# Side-chain replacements in a minibinder against elongation factor P

## The starting design

The starting design was a 70-residue helical minibinder that laid its second and third helices across strands and loops of elongation factor P from a Candidatus Saccharibacteria bacterium. All structures and binding outcomes here came from modelling the complex and scoring its interface, not from measurement.

Target sequence: MYNPTDLRKDTLIDLDGKPYKVIEYAQKQMGRGGSIVNTKLKNMINGSVVDKTFRNDARISPADISRQKVQYLYSSGDTLSLMDTESYETIDLPLSTDENIPKYILEGGEIDALMFDDKIIGFEWPKNVFLKVTQAPGGDKGNSTSSSTKEVELETGIKVQAPQFIKVGDSLKVDTRTGAYLERAK

Starting binder sequence: MTIEELLKKLKSMGGNKEAKRFLKIFQILYRIFQKKMKRRGDSKEKREKFYKRMKKFLERMIERAEKEAQ

A model of the two together, with the target as the first chain:
Amino acid sequence: MYNPTDLRKDTLIDLDGKPYKVIEYAQKQMGRGGSIVNTKLKNMINGSVVDKTFRNDARISPADISRQKVQYLYSSGDTLSLMDTESYETIDLPLSTDENIPKYILEGGEIDALMFDDKIIGFEWPKNVFLKVTQAPGGDKGNSTSSSTKEVELETGIKVQAPQFIKVGDSLKVDTRTGAYLERAK
Amino acid sequence: MTIEELLKKLKSMGGNKEAKRFLKIFQILYRIFQKKMKRRGDSKEKREKFYKRMKKFLERMIERAEKEAQ
Repeated sequence: MYNPTDLRKDTLIDLDGKPYKVIEYAQKQMGRGGSIVNTKLKNMINGSVVDKTFRNDARISPADISRQKVQYLYSSGDTLSLMDTESYETIDLPLSTDENIPKYILEGGEIDALMFDDKIIGFEWPKNVFLKVTQAPGGDKGNSTSSSTKEVELETGIKVQAPQFIKVGDSLKVDTRTGAYLERAK
Repeated sequence: MTIEELLKKLKSMGGNKEAKRFLKIFQILYRIFQKKMKRRGDSKEKREKFYKRMKKFLERMIERAEKEAQ
């Protein structure tokens, strides 16, 4: 059981039998000895965002979330195809469940799925991933600006701004939250 | 068709980008499966389950690769 002041960004809670993730929170002192916590909560089943205010005496249940390793197979149309690493069953989800999977996870790669009531409701993302450069302009092909970066394409098809010394074949560390280049791997 | 026959069919489609992509995915899945069998102990049930699922996966991938060539 959580008190409202225990809530943090990304905390998973159970409201009325449904899993919500705290997206934002703010504590506000309301006169003598009173306080409230204003939150924005994402419903992890349908993706909707709601505002919820908790009084300081509220008791909040943690969501009963488990984690299951799955392998990303491929995406096709609006379908995301995964494989359970233990049963080898194929799991087809709407691509809208997480459109970032094909951008940052290689086909055949593993990721932890978040489970609620035996259903996948989302994924636990690593902070960064390593992706190889498949296309890059030559160093003398930079535009006329004084930019120290250039656009390169990575093996998943995404494009990032990277230093001029990056070449095809390099492995880049990429932030999975922002999509930004972080560093070249060795 | 057996898994070996399905793999030969995918390999024979070497000019097809999707067939190459799917063959690579299968190779990754197979390598991971072999490591699990080595670490957790080999099981006839787990091998049969894996091969049954992989056969269906390969059949679906061949069908998709053939449609993309149309």

At the centre, binder residues I25, L29, M54 and F57 covered a largely nonpolar patch around target L73 and M83. To one side, binder F33, K49, F50 and R53 surrounded target Y88; to the other, binder M61 and R64 lay against target Y74. At the rim, binder R21, R40 and R53 formed salt bridges with target E107, E86 and E89, respectively.

Throughout, residues numbered above 70 belong to the target and the rest to the binder. Each mutant was compared with its parent, the best design up to that point.

## L29E/F33S/F57Y

L29E/F33S/F57Y came out far behind in the prediction and was discarded. The model could not place it reliably on the target. In the parent, L29 had touched target Q71, L73 and M83, F33 had met Y88, and F57 had rested on L73. Burying a carboxylate, removing a ring and adding a hydroxyl could each have harmed this nonpolar centre.

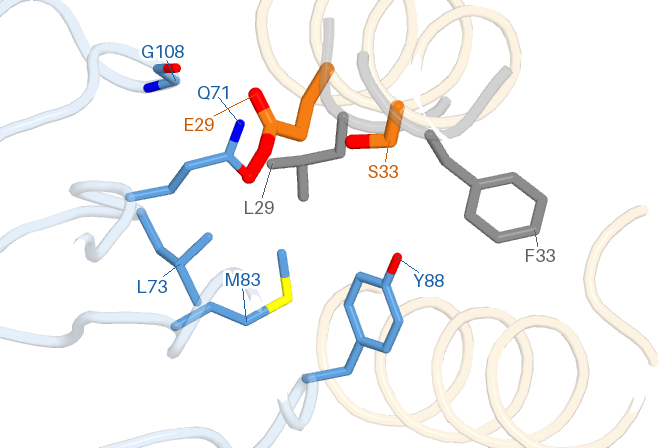
L29E and F33S near target Q71, L73, M83 and Y88, with old side chains gray, new ones orange and target residues blue. Only one of the repeated predictions is pictured each time, with dashes for its possible hydrogen bonds; a bond that most other predictions lack is treated as absent in the text.

## G14P/L29V/F57L

By the model, G14P/L29V/F57L was far more likely to bind, and it became the parent. V29 kept only M83 among the leucine's target partners, L57 still covered L73, and loop position 14 made no consistent contact before or after. Binder F22 and I25 now reached target Y74, and R21 hydrogen-bonded to the S75 backbone, although K36 lost its bond to T85 and M61 left Y74. Smaller central side chains may have let the helices settle better, but proline could also have helped by stiffening the loop.

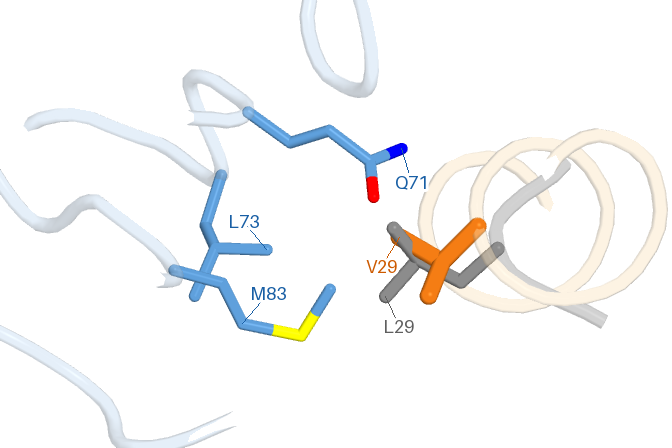
L29V beside target Q71, L73 and M83.

## R21V/I28H/F33W

R21V/I28H/F33W was predicted to impair binding severely and was dropped. No dependable binding mode emerged. Valine could reproduce neither R21's salt bridge to target E107 nor its reach to the S75 backbone. Histidine brought polarity where I28 had touched G108, and tryptophan added bulk where F33 had met Y88, so any of the replacements might have been responsible.

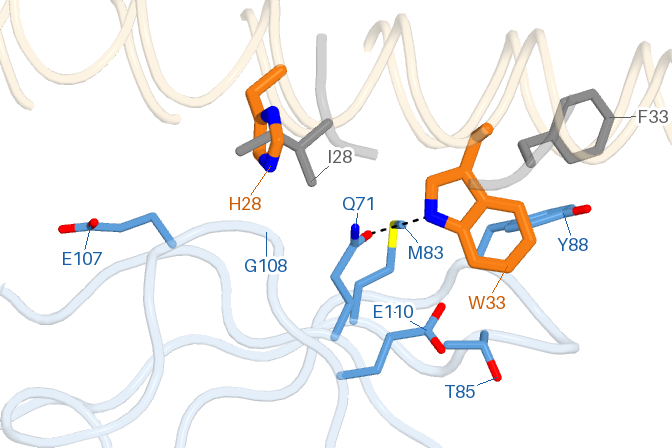
F33W and I28H with target Q71, M83, Y88 and G108.

## F33I/F50L

The F33I/F50L mutant was inferior by the score, so the parent stayed. Both new side chains still touched target Y88, and I33 also reached Q71. Farther off, binder I28 left G108 and R21 lost its packing against E107. Exchanging both rings for aliphatic groups may have shifted how helix 2 sat.

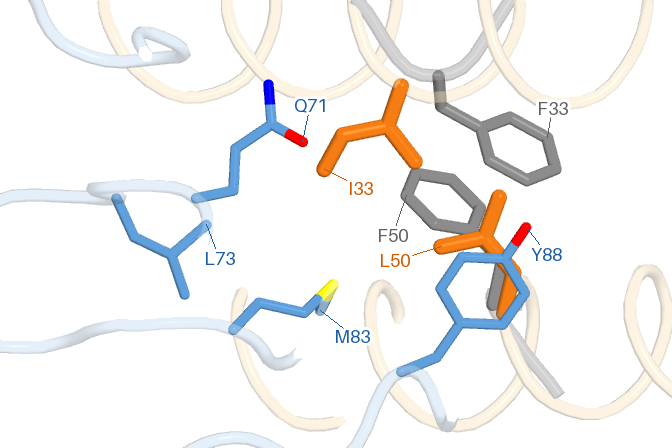
F33I and F50L near target Q71, L73, M83 and Y88, with the old binder overlaid on the new pose.

## F33Y/R53K

F33Y/R53K came out ahead in the prediction, and both replacements were carried forward. Y33 stayed against target Y88, while K53 preserved the arginine's packing on Y88 and E89 and its salt bridge to E89. Binder K36 switched its salt bridge from E110 to E86 and regained the T85 backbone. These conservative replacements kept the ring and the charge, and perhaps together improved the fit against that target loop.

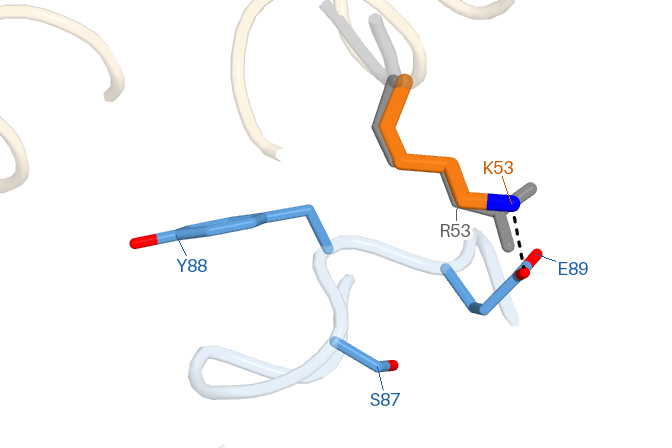
R53K beside target S87, Y88 and E89.

## I32L/M54R/R64D

With I32L/M54R/R64D, the design was far less likely to bind, by the model, and the parent was retained. Position 32 moved from target Q71 and E110 to M83 and Y88. R54 kept M83 and added hydrogen bonds to T90 and the Y88 backbone, while D64 hydrogen-bonded to Y74 where R64 had bonded to S76. Meanwhile, binder K36 and R40 lost their salt bridges to E86. New hydrogen bonds need not mean improvement: placing a charge beside nonpolar M83 may have cost more than they repaid.

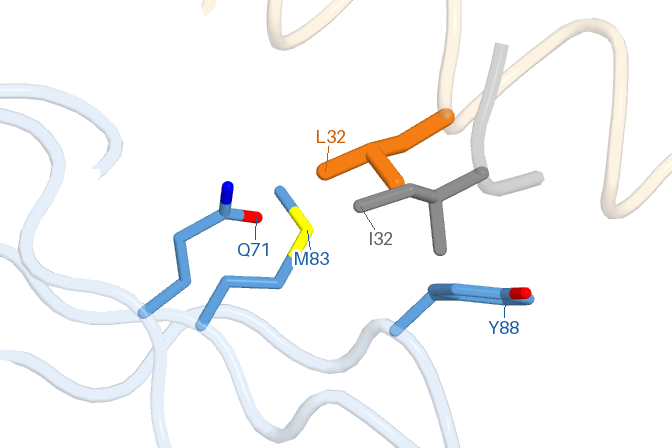
I32L near target Q71, M83 and Y88, with the old binder superimposed on the new pose.

## V29L/R60K

The model predicted that V29L/R60K would impair binding, and neither replacement was kept. L29 reached target Q71 and L73 as well as M83, but binder I32 lost Q71 and K36 lost its bridge to E86. K60 held the salt bridge to D92 without R60's hydrogen bonds to Y74 and S81. Either crowding by leucine or the loss of arginine's broad guanidinium group could have explained the result.

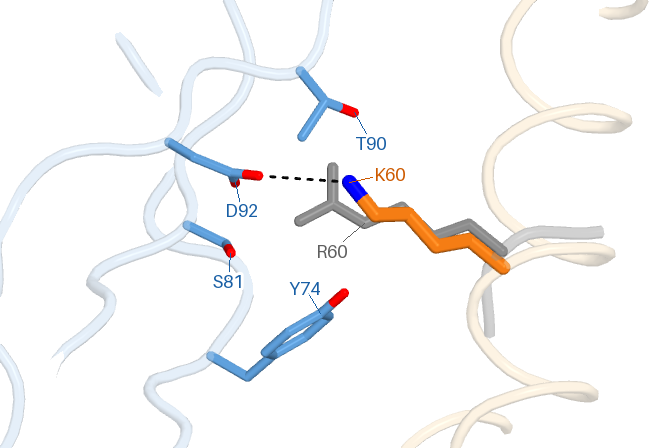
R60K among target Y74, S81, T90 and D92.

## F50Y/K53V/R64M

F50Y/K53V/R64M fell behind the parent in the prediction and was set aside. Y50 and V53 still touched target Y88, and M64 still touched Y74. However, the salt bridge from position 53 to E89 and the hydrogen bond from position 64 to S76 disappeared, and binder V29 shifted from M83 to Q71. The lost polar contacts offered a plausible cause, though none was tested alone.

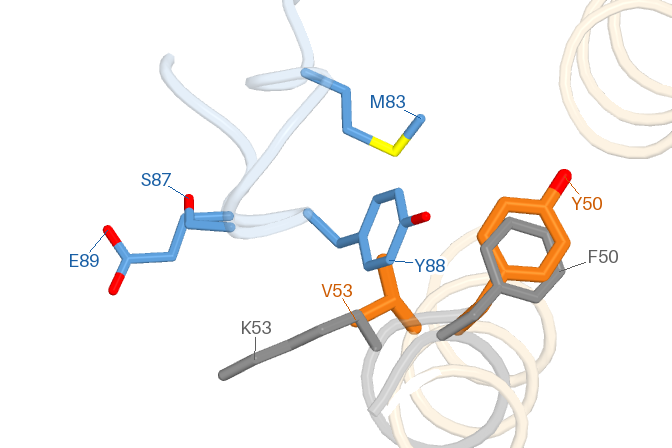
K53V and F50Y with target M83, S87, Y88 and E89.

## R40K/K49A/R60E

R40K/K49A/R60E was greatly inferior by the score and went no further. Its position on the target was uncertain. In the parent, R40 had paired with target E86, K49 had contacted the stretch from E86 to Y88, and R60 had bonded to Y74, S81 and D92. Glutamate at position 60 would be expected to repel D92, and trimming K49 to alanine may have compounded the damage.

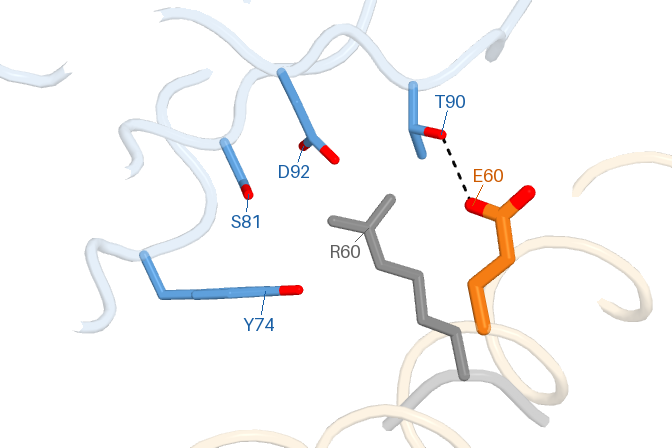
R60E near target Y74, S81, T90 and D92.

## R21V/K53F

For R21V/K53F, the prediction was a large impairment of binding, leaving the parent in place. The model found no convincing arrangement for the complex. R21 and K53 had formed salt bridges with target E107 and E89, on different sides of the site. Nonpolar side chains could supply neither, which suggested that these charges helped orient the binder.

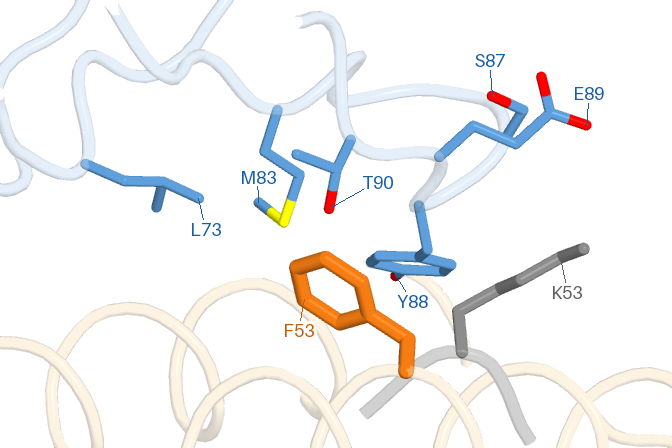
K53F with target L73, M83, Y88, E89 and T90.

## F50V/Y51D/M54F

F50V/Y51D/M54F proved superior by the score and became the parent. V50 still touched target Y88, while F54 kept the methionine's contact with M83 and extended to Y88. Position 51 had no lasting target contact in either form. Binder V29 gained Q71 and L73, and K53 bonded to the S87 backbone, although K36 released T85 and E86. Positions 50 and 54 lay about one helical turn apart, so shrinking one may have made room for a ring at the other.

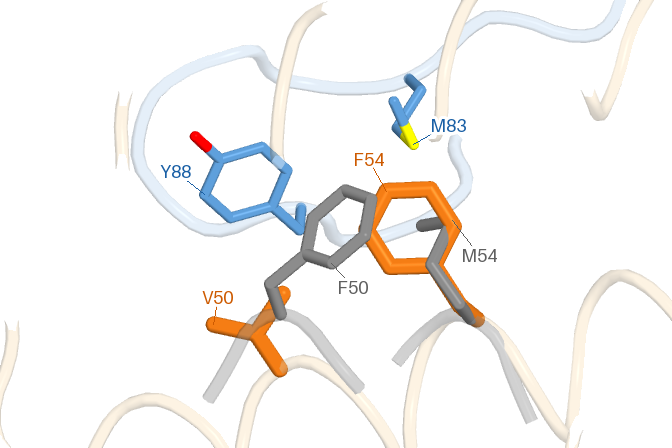
M54F and F50V beside target M83 and Y88.

## D42F/R64M

D42F/R64M came out about level in the prediction and was not adopted. In its loop, F42 only grazed target Y88, where D42 had made no regular contact. M64 kept the packing against Y74 but lost the hydrogen bond to it. That bond appeared dispensable, unless binder K36's renewed contacts with T85 and E86 offset its loss.

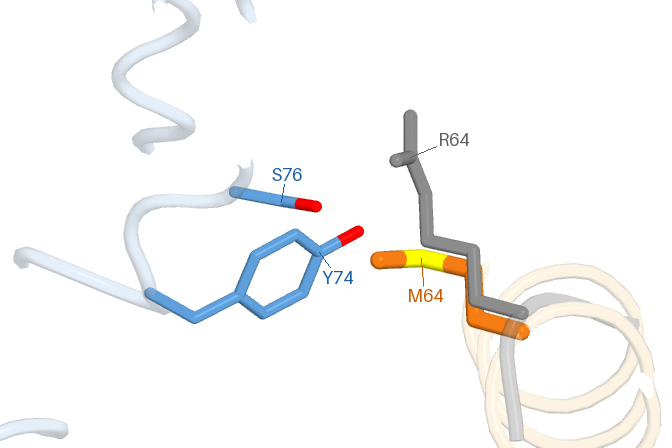
R64M beside target Y74 and S76.

## Y33F/R60K/R64H

By the model, Y33F/R60K/R64H was less likely to bind, so the parent stood. F33 still met target Y88, K60 still paired with D92, and H64 lay against Y74 without R64's hydrogen bond. Binder I25 lost Y74 and V29 lost M83. These modest changes did not single out a cause, although both mutants containing R60K had now fallen behind.

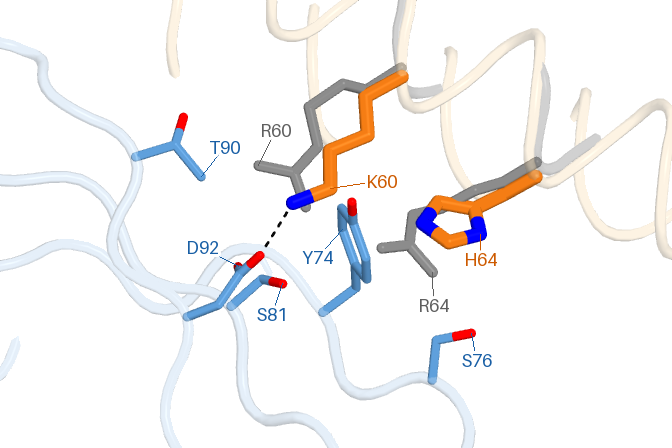
R60K and R64H with target Y74, S76, S81 and D92.

## F22H/D42F

Predicted binding was essentially unchanged by F22H/D42F, and the parent was kept. H22 rested on target Y74 as F22 had, and F42 again merely brushed Y88. Binder K36 and R40 gained salt bridges to E86, while V29 lost L73. Position 22 seemed to tolerate a more polar ring, and the added salt bridges brought no evident net benefit.

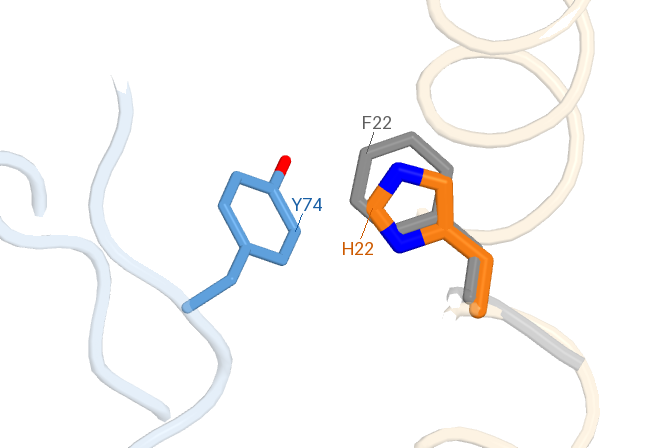
F22H beside target Y74.

## R21Y/L57F/R60F

R21Y/L57F/R60F finished far behind in the prediction and was rejected. No trustworthy complex was obtained. The parent's R21 had engaged target S75 and E107, L57 had covered L73, and R60 had paired with D92. Neutral rings could not replace those charge pairs, and restoring phenylalanine at position 57 may have crowded the centre.

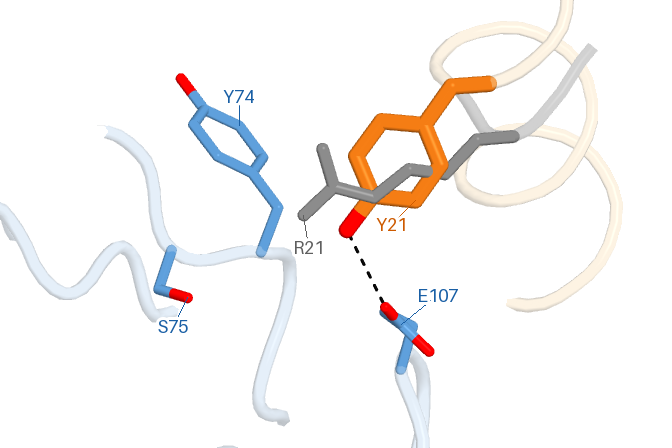
R21Y near target Y74, S75 and E107.

## I25W/Y33V/K53Y

The I25W/Y33V/K53Y mutant was far inferior by the score and was not kept. It docked in a different pose. W25 retained the isoleucine's contacts with target L73, Y74 and E107 and added a hydrogen bond to the L73 backbone. V33, however, left Y88 and only skimmed Q71 and M83, while Y53 moved from S87, Y88 and E89 to L73, M83 and T90. Extra bulk at position 25 and the loss of partners for Y88 and E89 may together have displaced the binder.

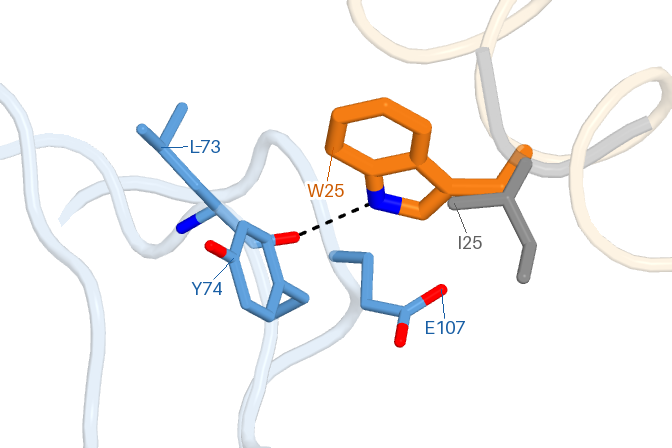
I25W near target L73, Y74 and E107, with the old binder overlaid on the new pose.

## The final design

The best design overall was the F50V/Y51D/M54F mutant, which also carried G14P/L29V/F57L and F33Y/R53K. It came out far ahead of the starting design in the prediction, and its interface was modelled with confidence.

Final binder sequence: MTIEELLKKLKSMPGNKEAKRFLKIFQIVYRIYQKKMKRRGDSKEKREKVDKKFKKLLERMIERAEKEAQ

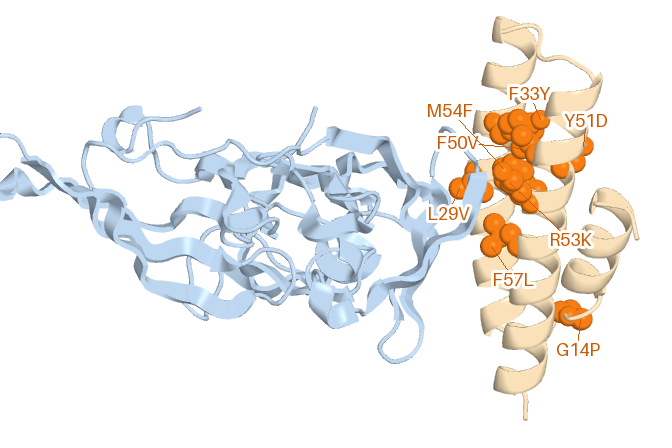
The final complex, with the target pale blue, the binder pale orange and side chains that differ from the start as orange spheres.

## What this target wants from a binder

Because replacements always came in groups, preferences at single positions remained inferences. The predictions favored a nonpolar centre of modest aliphatic side chains, with binder I25, V29 and L57 over the target's L73 and M83 patch and I28 against G108. Around target Y88, they favored aromatic rings at binder positions 33 and 54, with a small valine at 50 accompanying F54.

At the acidic rim, the predictions favored positive side chains: binder R21 for target E107, K53 for E89 and R60 for D92. Arginine appeared preferable at 60, whereas lysine served at 53. Binder F22, M61 and R64 surrounded target Y74, where histidine at 22 or methionine at 64 seemed tolerable. Salt bridges to target E86 appeared optional.

The predictions disfavored charges at central positions 29 and 54, nonaromatic residues at 33, and combinations that enlarged 25 or 57. Most consistently, every mutant that removed the positive charge at 21, 53 or 60 was less likely to bind, by the model.